An antibody Fv against a Bacillaceae helix-turn-helix regulator

The starting design is an antibody Fv whose heavy chain (HC) and light chain (LC) both reach the target, a helix-turn-helix transcriptional regulator from Bacillaceae. All structures and binding outcomes described here are computed predictions, not measurements.

Target: MSYQKRDNLLKARKKRLLSQEEVASAIGIKRVFYNRIENGKSDPQLTIVKKLAVFFEESMDELFS

Starting design: VH: QVQLVQSGAEVKKPGSSVKVSCKASGGTFGISITSWVRQAPGQGLEWMGWINPKFGTLNYAQKFQGRVIITADESSNTAYMELNSLKSEDTAVYYCAKWELRLVLVGGSEVAVISDIWGQGTMVTVSS VL: DIVLTQTPLSLPVSLGDQASISCRSSQSLLSDDGLNQLHWYLQKPGQSPKLLIYKGSYRESGVPDRFSGSGSGTDFTLKISRVEAEDLGVYFCSQTLEDMRQTFGAGTKLELK

Folding the sequences together gives this model.
Amino acid sequence: MSYQKRDNLLKARKKRLLSQEEVASAIGIKRVFYNRIENGKSDPQLTIVKKLAVFFEESMDELFS
Amino acid sequence: QVQLVQSGAEVKKPGSSVKVSCKASGGTFGISITSWVRQAPGQGLEWMGWINPKFGTLNYAQKFQGRVIITADESSNTAYMELNSLKSEDTAVYYCAKWELRLVLVGGSEVAVISDIWGQGTMVTVSS
Amino acid sequence: DIVLTQTPLSLPVSLGDQASISCRSSQSLLSDDGLNQLHWYLQKPGQSPKLLIYKGSYRESGVPDRFSGSGSGTDFTLKISRVEAEDLGVYFCSQTLEDMRQTFGAGTKLELK
């Protein structure tokens, strides 16, 4: 497997009716970078993982498991 | 419910600055972005910029770039908009607006609830 | 900048009429995720704007179901199935496509004949 999609991150975004650009803009990263994280093509630094957990108000383990 | 209360009306001279405050009362929940929008008398709506206080992220409308400073203090639930080098054309009602998204349990299921809450507006009059 | 063109600019109606307001965008408002980043507001006289429809077709809580939004991409419509007195005011479309940067249409004044 060349990558593994992060389904819980995708579900958290989709149930809130948010685009990838909306999430990326809100936490201050590029949309392309967020897309790679969500699709499992990039492993984000802990600081980004924490920002996503704060943004979605969900635990890091829940989002990235 | 969240309520946005803005600072009072101001009369300013050309060349001066104004700083309008916008305080969220009753708490702020969920994912939120605060925007500033103005409306000149008898005219339409003009977006000035937004801030996300949790992350300190910002965007300004190109027209106001260099003249507007948007800030927020998350600890006091207050956002600020400062407009510099005022001209008579800046006479308008200035609104803050907060876009919020929350997940709410309805019968054990999570449902997204969107709210877009606006302050009462602050009249800024620029005249000699 | 994304330009939104509303038509008509003034819409005289009788109570009970159906009303239809158009918003056309200079470029597609459909995000890569299939969300239309187009929203509708009502501003009643002397009041702040109030969100009615977000992302093309989703009604905000408390908005009567006589309001509906439709369209995709560049062409959007707000319909009011039976106009009531409380619906009078100025309707604005707005977009938030790129970096949630916002522009507004010029507005459509819904008023009694």

Numbering is sequential along each chain. Antibody residues carry HC or LC, and residues without a prefix belong to the target.

CDR-H2 lies against a largely nonpolar patch formed by Ala26, Ile27, Val54 and Phe55, while CDR-H3 covers Lys15 and Arg16. The light chain follows the loop from Leu17 to Ser19 into the helix bearing Glu21, Glu22 and Ser25, and its CDR-L1 aspartates pair with Arg13 and Arg31. Each step is compared with the incumbent, the best design up to that point.

Step 1 changes LC Tyr54 to Leu, and predicted affinity is about the same. This framework tyrosine only grazes Leu17, and leucine makes no lasting contact, so there is probably little to lose. The starting design remains the incumbent.

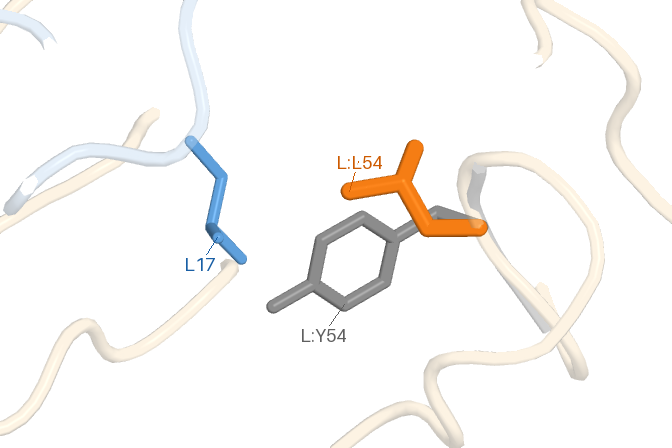
LC Tyr54 to Leu near Leu17, with the old side chain gray, the new one orange and target residues blue. The close-ups each come from a single predicted structure, whose polar contacts are dashed; only those that persist from model to model count as bonds in the text.

Step 2 changes LC Gln37 to Met, and the design is predicted to bind better. In CDR-L1, glutamine hydrogen-bonds to Glu22, whereas methionine rests against it. A hydrogen bond must repay the cost of stripping water from both partners, and a flexible nonpolar chain against the glutamate's methylenes may be the better bargain. This design becomes the incumbent.

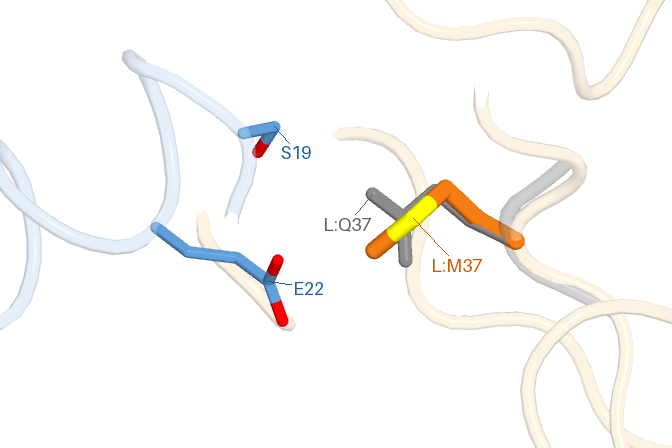
LC Gln37 to Met, shown with Ser19 and Glu22.

Step 3 combines HC Phe55 to Leu with LC Asp99 to Gly, and predicted affinity increases. In CDR-H2, leucine keeps the ring's contacts with Ile27, Lys51 and Val54 but gives up Ala26 and the target's Phe55, while HC Asn52 gains a hydrogen bond to the Ala26 backbone. In CDR-L3, glycine keeps the backbone hydrogen bond to Glu21, loses a bond to Ser25 and removes a negative charge close to Glu21. Relief of repulsion is plausible, but neither substitution can be credited alone. Both are carried forward.

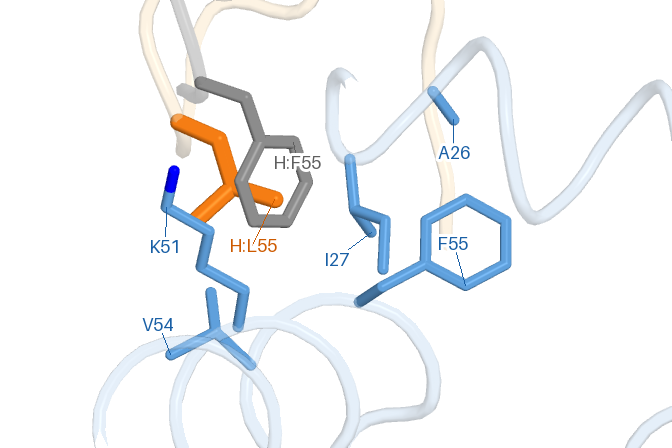
HC Phe55 to Leu, shown with the target's Ala26, Ile27, Lys51, Val54 and Phe55.

In step 4, HC Ala112 to Pro leaves predicted affinity essentially unchanged. Both residues lie against Arg16 from CDR-H3, so the stiffer proline seems to do the same job. Alanine stays.

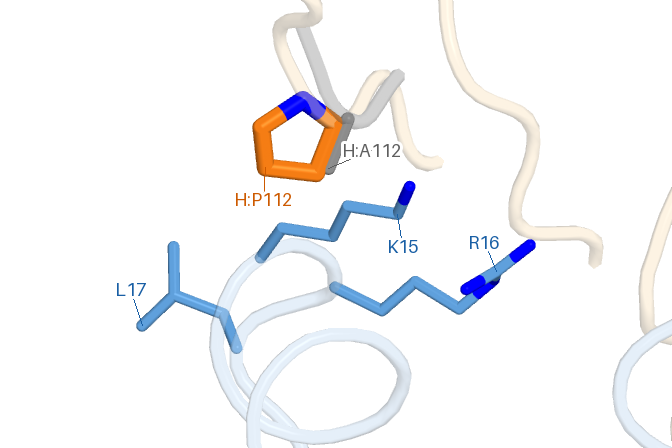
HC Ala112 to Pro, shown with Lys15, Arg16 and Leu17.

Step 5 changes LC Asp32 to Thr and is expected to give a binder of similar strength. Aspartate forms a salt bridge with Arg31, while threonine merely brushes Arg31 and Gln20. The ion pair appears dispensable, perhaps because water competes for both charges. The incumbent stands.

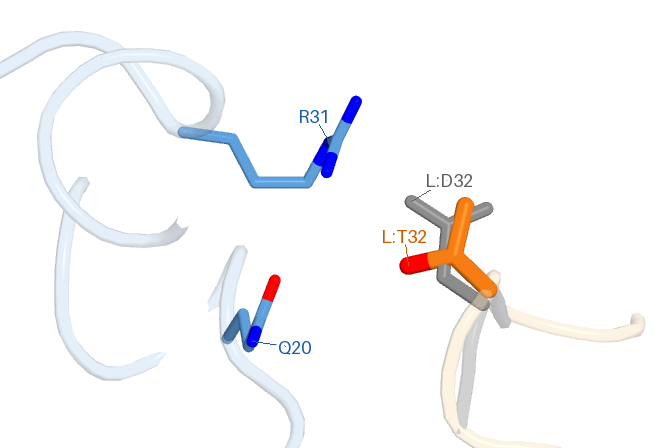
LC Asp32 to Thr, shown with Gln20 and Arg31.

Step 6 changes HC Asn52 to Phe, which is expected to make a stronger binder. The hydrogen bond to the Ala26 backbone gives way to a ring lying against Ala26 and the target's Phe55, the very residues that HC position 55 released in step 3. Covering this nonpolar surface probably explains the gain. Elsewhere, LC Asp32 trades its Arg31 salt bridge for contact with Gln20. The substitution joins the incumbent.

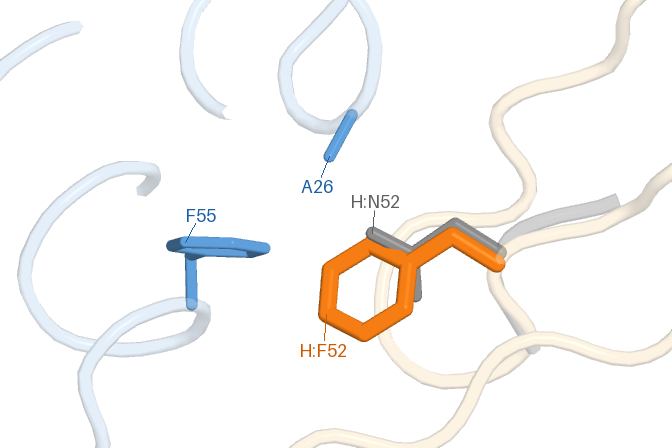
HC Asn52 to Phe, shown with the target's Ala26 and Phe55.

Step 7, HC Trp99 to Phe, is predicted to bind about as well as the incumbent. This CDR-H3 tryptophan scarcely reaches Leu18, and the smaller ring has no steady partner, suggesting a marginal contact. Tryptophan is retained.

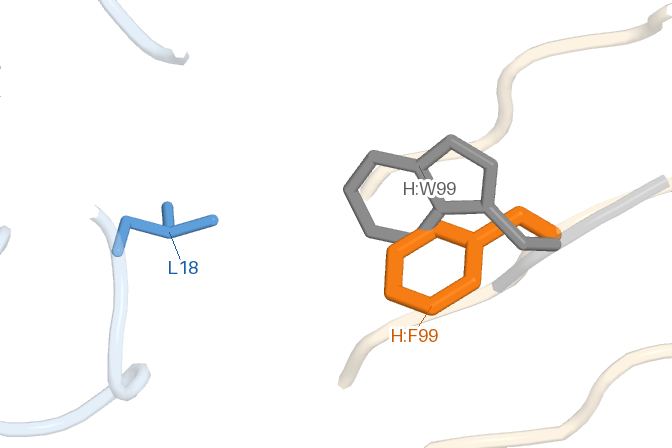
HC Trp99 to Phe, shown with Leu18.

Step 8 changes LC Tyr58 to Leu, with little effect on predicted affinity. The CDR-L2 tyrosine leans on Leu17, which leucine only skims, and LC Leu35 and LC Lys55 also lose their packing there. Close coverage of Leu17 seems to matter little. The substitution is not kept.

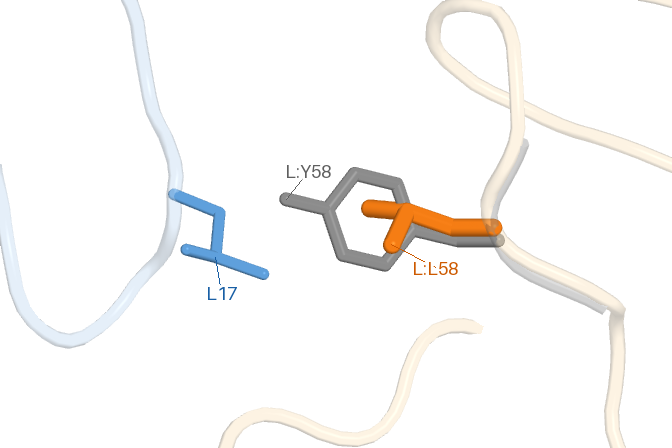
LC Tyr58 to Leu, shown with Leu17.

Step 9 pairs LC Tyr58 to Asn with LC Glu98 to Gln, and predicted affinity holds level. Asparagine makes only slight contact with Leu17, and LC position 98 in CDR-L3 stays at the fringe of Glu21, charged or not. Removing a negative charge this loosely engaged may offer little relief, although the paired effects cannot be separated. Neither is adopted.

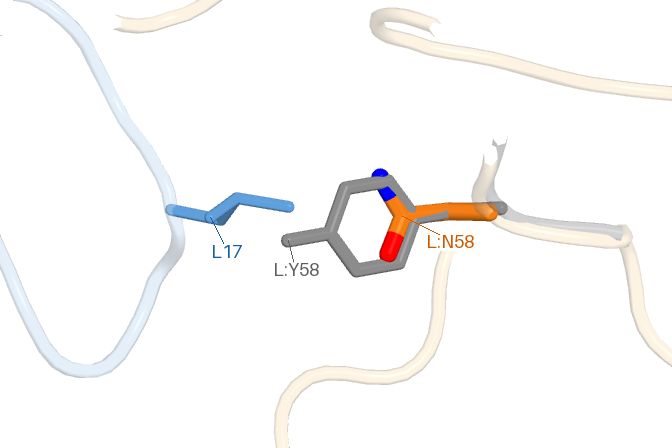
LC Tyr58 to Asn, shown with Leu17.

Step 10 combines HC Leu103 to Asp with LC Asp32 to Glu, and the expected binding strength is much the same. In CDR-H3, aspartate replaces packing against Lys15 and Arg16 with salt bridges to both, but sits near the like charge of Glu58. The longer glutamate in CDR-L1 restores the Arg31 salt bridge and loses hydrogen bonds to the Gln20 and Glu21 backbone. Gains and losses may cancel, and the incumbent is unchanged.

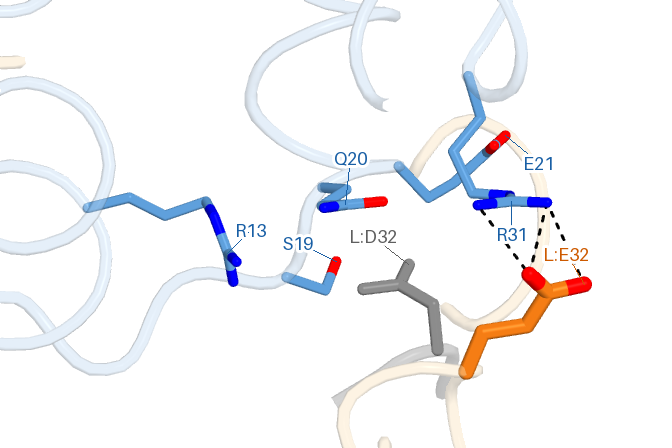
LC Asp32 to Glu, shown with Arg13, Ser19, Gln20, Glu21 and Arg31.

In step 11, LC Met100 to Phe yields a comparable predicted affinity. Methionine in CDR-L3 touches Glu22 and Ala26. The ring keeps only Glu22, and neighboring LC Gly99 loses its backbone bond to Glu21. The contacts do not explain why these losses are tolerated. Methionine stays.

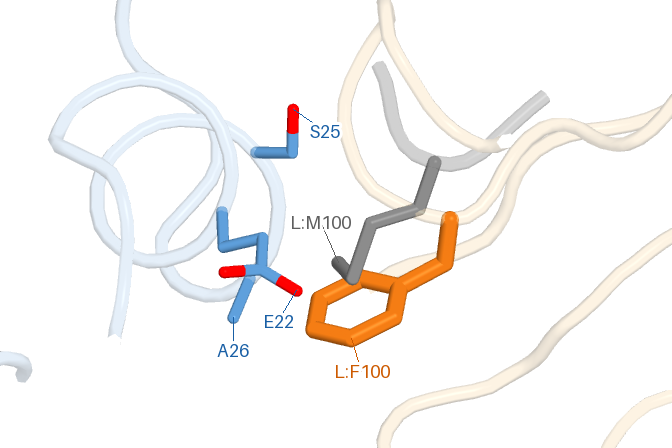
LC Met100 to Phe, shown with Glu22, Ser25 and Ala26.

Step 12 changes HC Trp50 to Gln, and the design is predicted to bind worse. The CDR-H2 tryptophan lies against Ser25, whereas glutamine finds no stable contact. Hydrogen bonds from LC Asp32 and LC Gly99 to Glu21 also disappear, but they do so in step 11 without penalty, which points to the missing indole as the likelier cause. Its broad face probably fills space beside the helix that glutamine cannot. The incumbent keeps tryptophan.

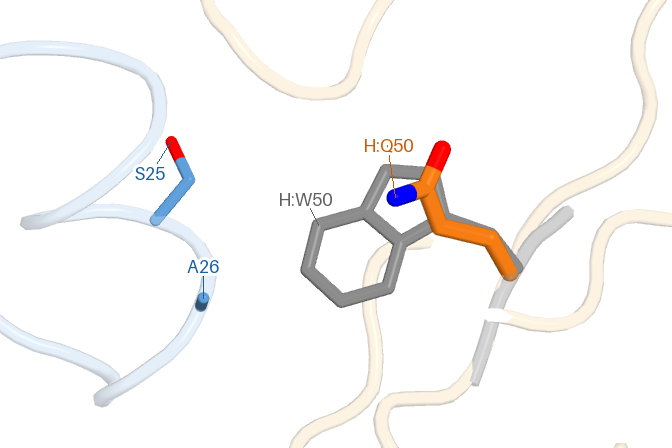
HC Trp50 to Gln, shown with Ser25 and Ala26.

Step 13, LC Tyr58 to Phe, makes no appreciable difference to predicted affinity. Without the hydroxyl, the ring has only a glancing contact with Leu17. Together with the leucine and asparagine variants, this suggests that the position needs neither hydroxyl nor ring. Tyrosine remains.

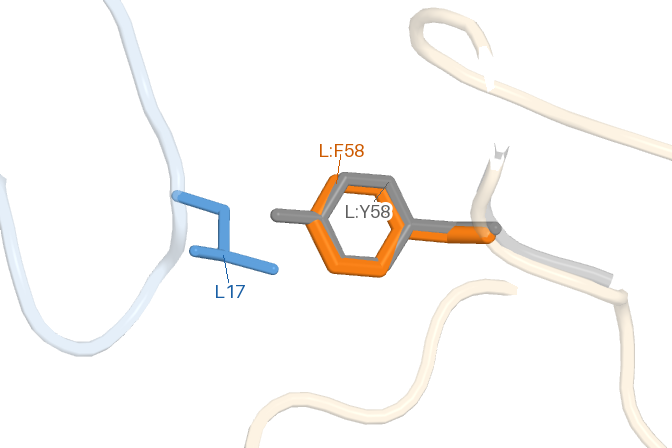
LC Tyr58 to Phe, shown with Leu17.

Step 14 changes HC Leu101 to Phe and is predicted to bind similarly. Leucine in CDR-H3 spans Arg16 and Leu18, while phenylalanine touches only Leu18. New contacts from HC Ile31 to Phe56 and from HC Ala112 to Leu17 may compensate. The larger residue is not carried forward.

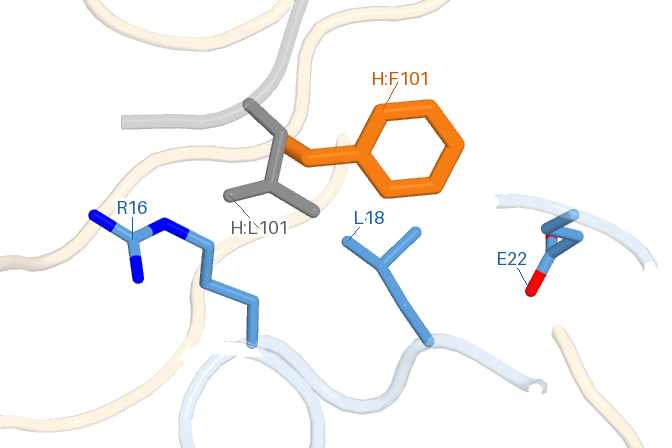
HC Leu101 to Phe, shown with Arg16, Leu18 and Glu22.

In step 15, LC Lys55 to Leu is expected to be neither a stronger nor a weaker binder. From CDR-L2, lysine forms a salt bridge with Glu22 and a hydrogen bond to the Leu17 backbone. Leucine keeps only the nonpolar contact with Leu17. As in step 2, a polar bond to Glu22 may barely repay its desolvation cost. Lysine stays.

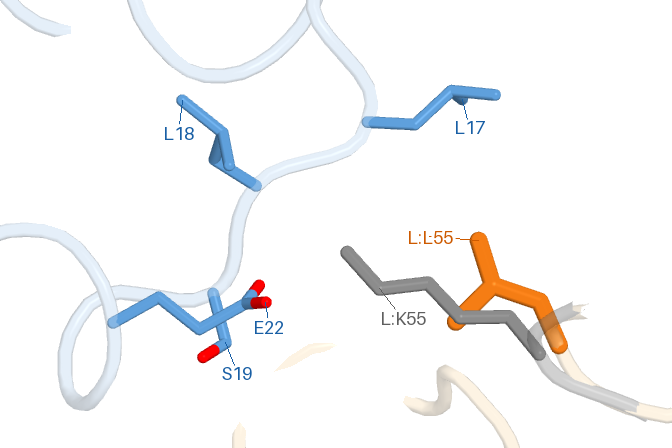
LC Lys55 to Leu, shown with Leu17, Leu18, Ser19 and Glu22.

Step 16 changes HC Lys54 to Arg, and predicted affinity hardly moves. Both CDR-H2 side chains rest on Val54 and form a salt bridge with Glu57, and arginine adds some packing against that glutamate. Either long cation appears to serve, so the incumbent stands.

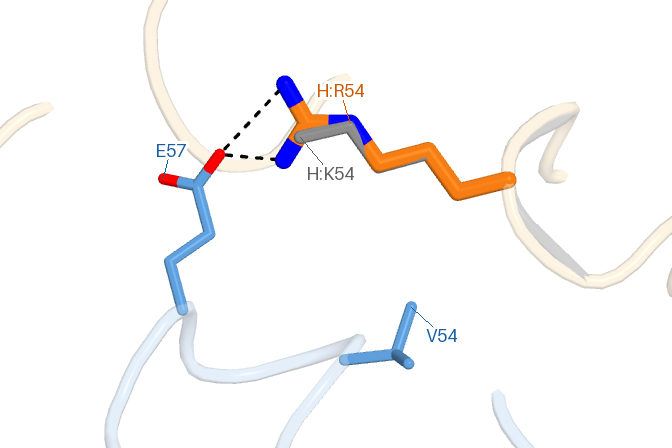
HC Lys54 to Arg, shown with Val54 and Glu57.

Step 17, HC Leu103 to Ile, is predicted to bind on a par with the incumbent. Both isomers lie along Lys15 and Arg16, whose flexible side chains can probably accommodate either shape. Leucine is retained.

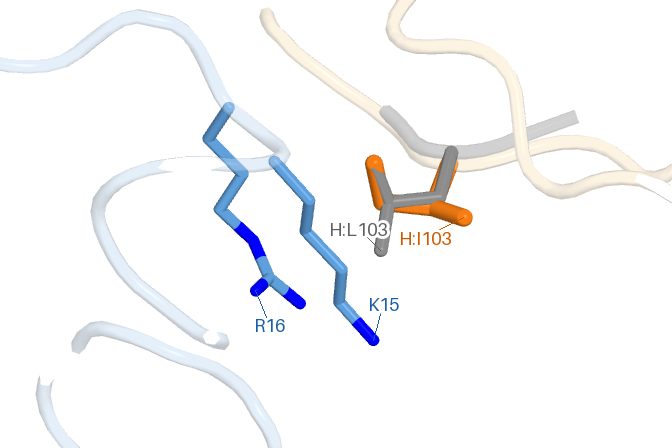
HC Leu103 to Ile, shown with Lys15 and Arg16.

The best design overall is the one from step 6, carrying HC Asn52 to Phe, HC Phe55 to Leu, LC Gln37 to Met and LC Asp99 to Gly. It is predicted to bind far better than the starting design, and its interface is modelled with confidence.

Final design: VH: QVQLVQSGAEVKKPGSSVKVSCKASGGTFGISITSWVRQAPGQGLEWMGWIFPKLGTLNYAQKFQGRVIITADESSNTAYMELNSLKSEDTAVYYCAKWELRLVLVGGSEVAVISDIWGQGTMVTVSS VL: DIVLTQTPLSLPVSLGDQASISCRSSQSLLSDDGLNMLHWYLQKPGQSPKLLIYKGSYRESGVPDRFSGSGSGTDFTLKISRVEAEDLGVYFCSQTLEGMRQTFGAGTKLELK

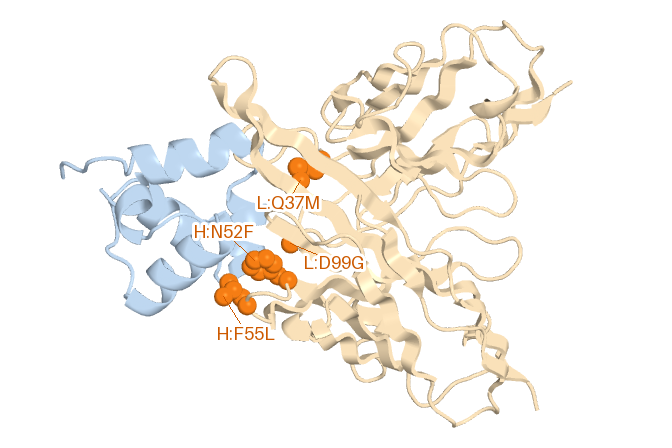
The final complex, with the target pale blue, the antibody pale orange and side chains that differ from the start as orange spheres.

The predictions favor a binder that covers the target's nonpolar patch and the adjoining helix with hydrophobic side chains. CDR-H2 appears to carry much of this interface, with tryptophan at HC 50 against Ser25, phenylalanine at HC 52 against Ala26 and Phe55, and leucine at HC 55 against Ile27, Lys51 and Val54. Beside Glu22, methionine at LC 37 is preferred to glutamine. Glycine at LC 99 keeps a backbone bond to Glu21 without an opposing carboxylate, though its benefit is seen only together with the HC 55 leucine.

The remaining contacts appear more permissive. Either lysine or arginine suits HC 54 near Glu57, and varied side chains are tolerated at HC 103, LC 32 and LC 58. The predictions argue against replacing the HC 50 tryptophan with a smaller polar residue and, less firmly, against placing an acid close to Glu21. They give no reason to pursue additional salt bridges to Lys15, Arg16 or Arg31.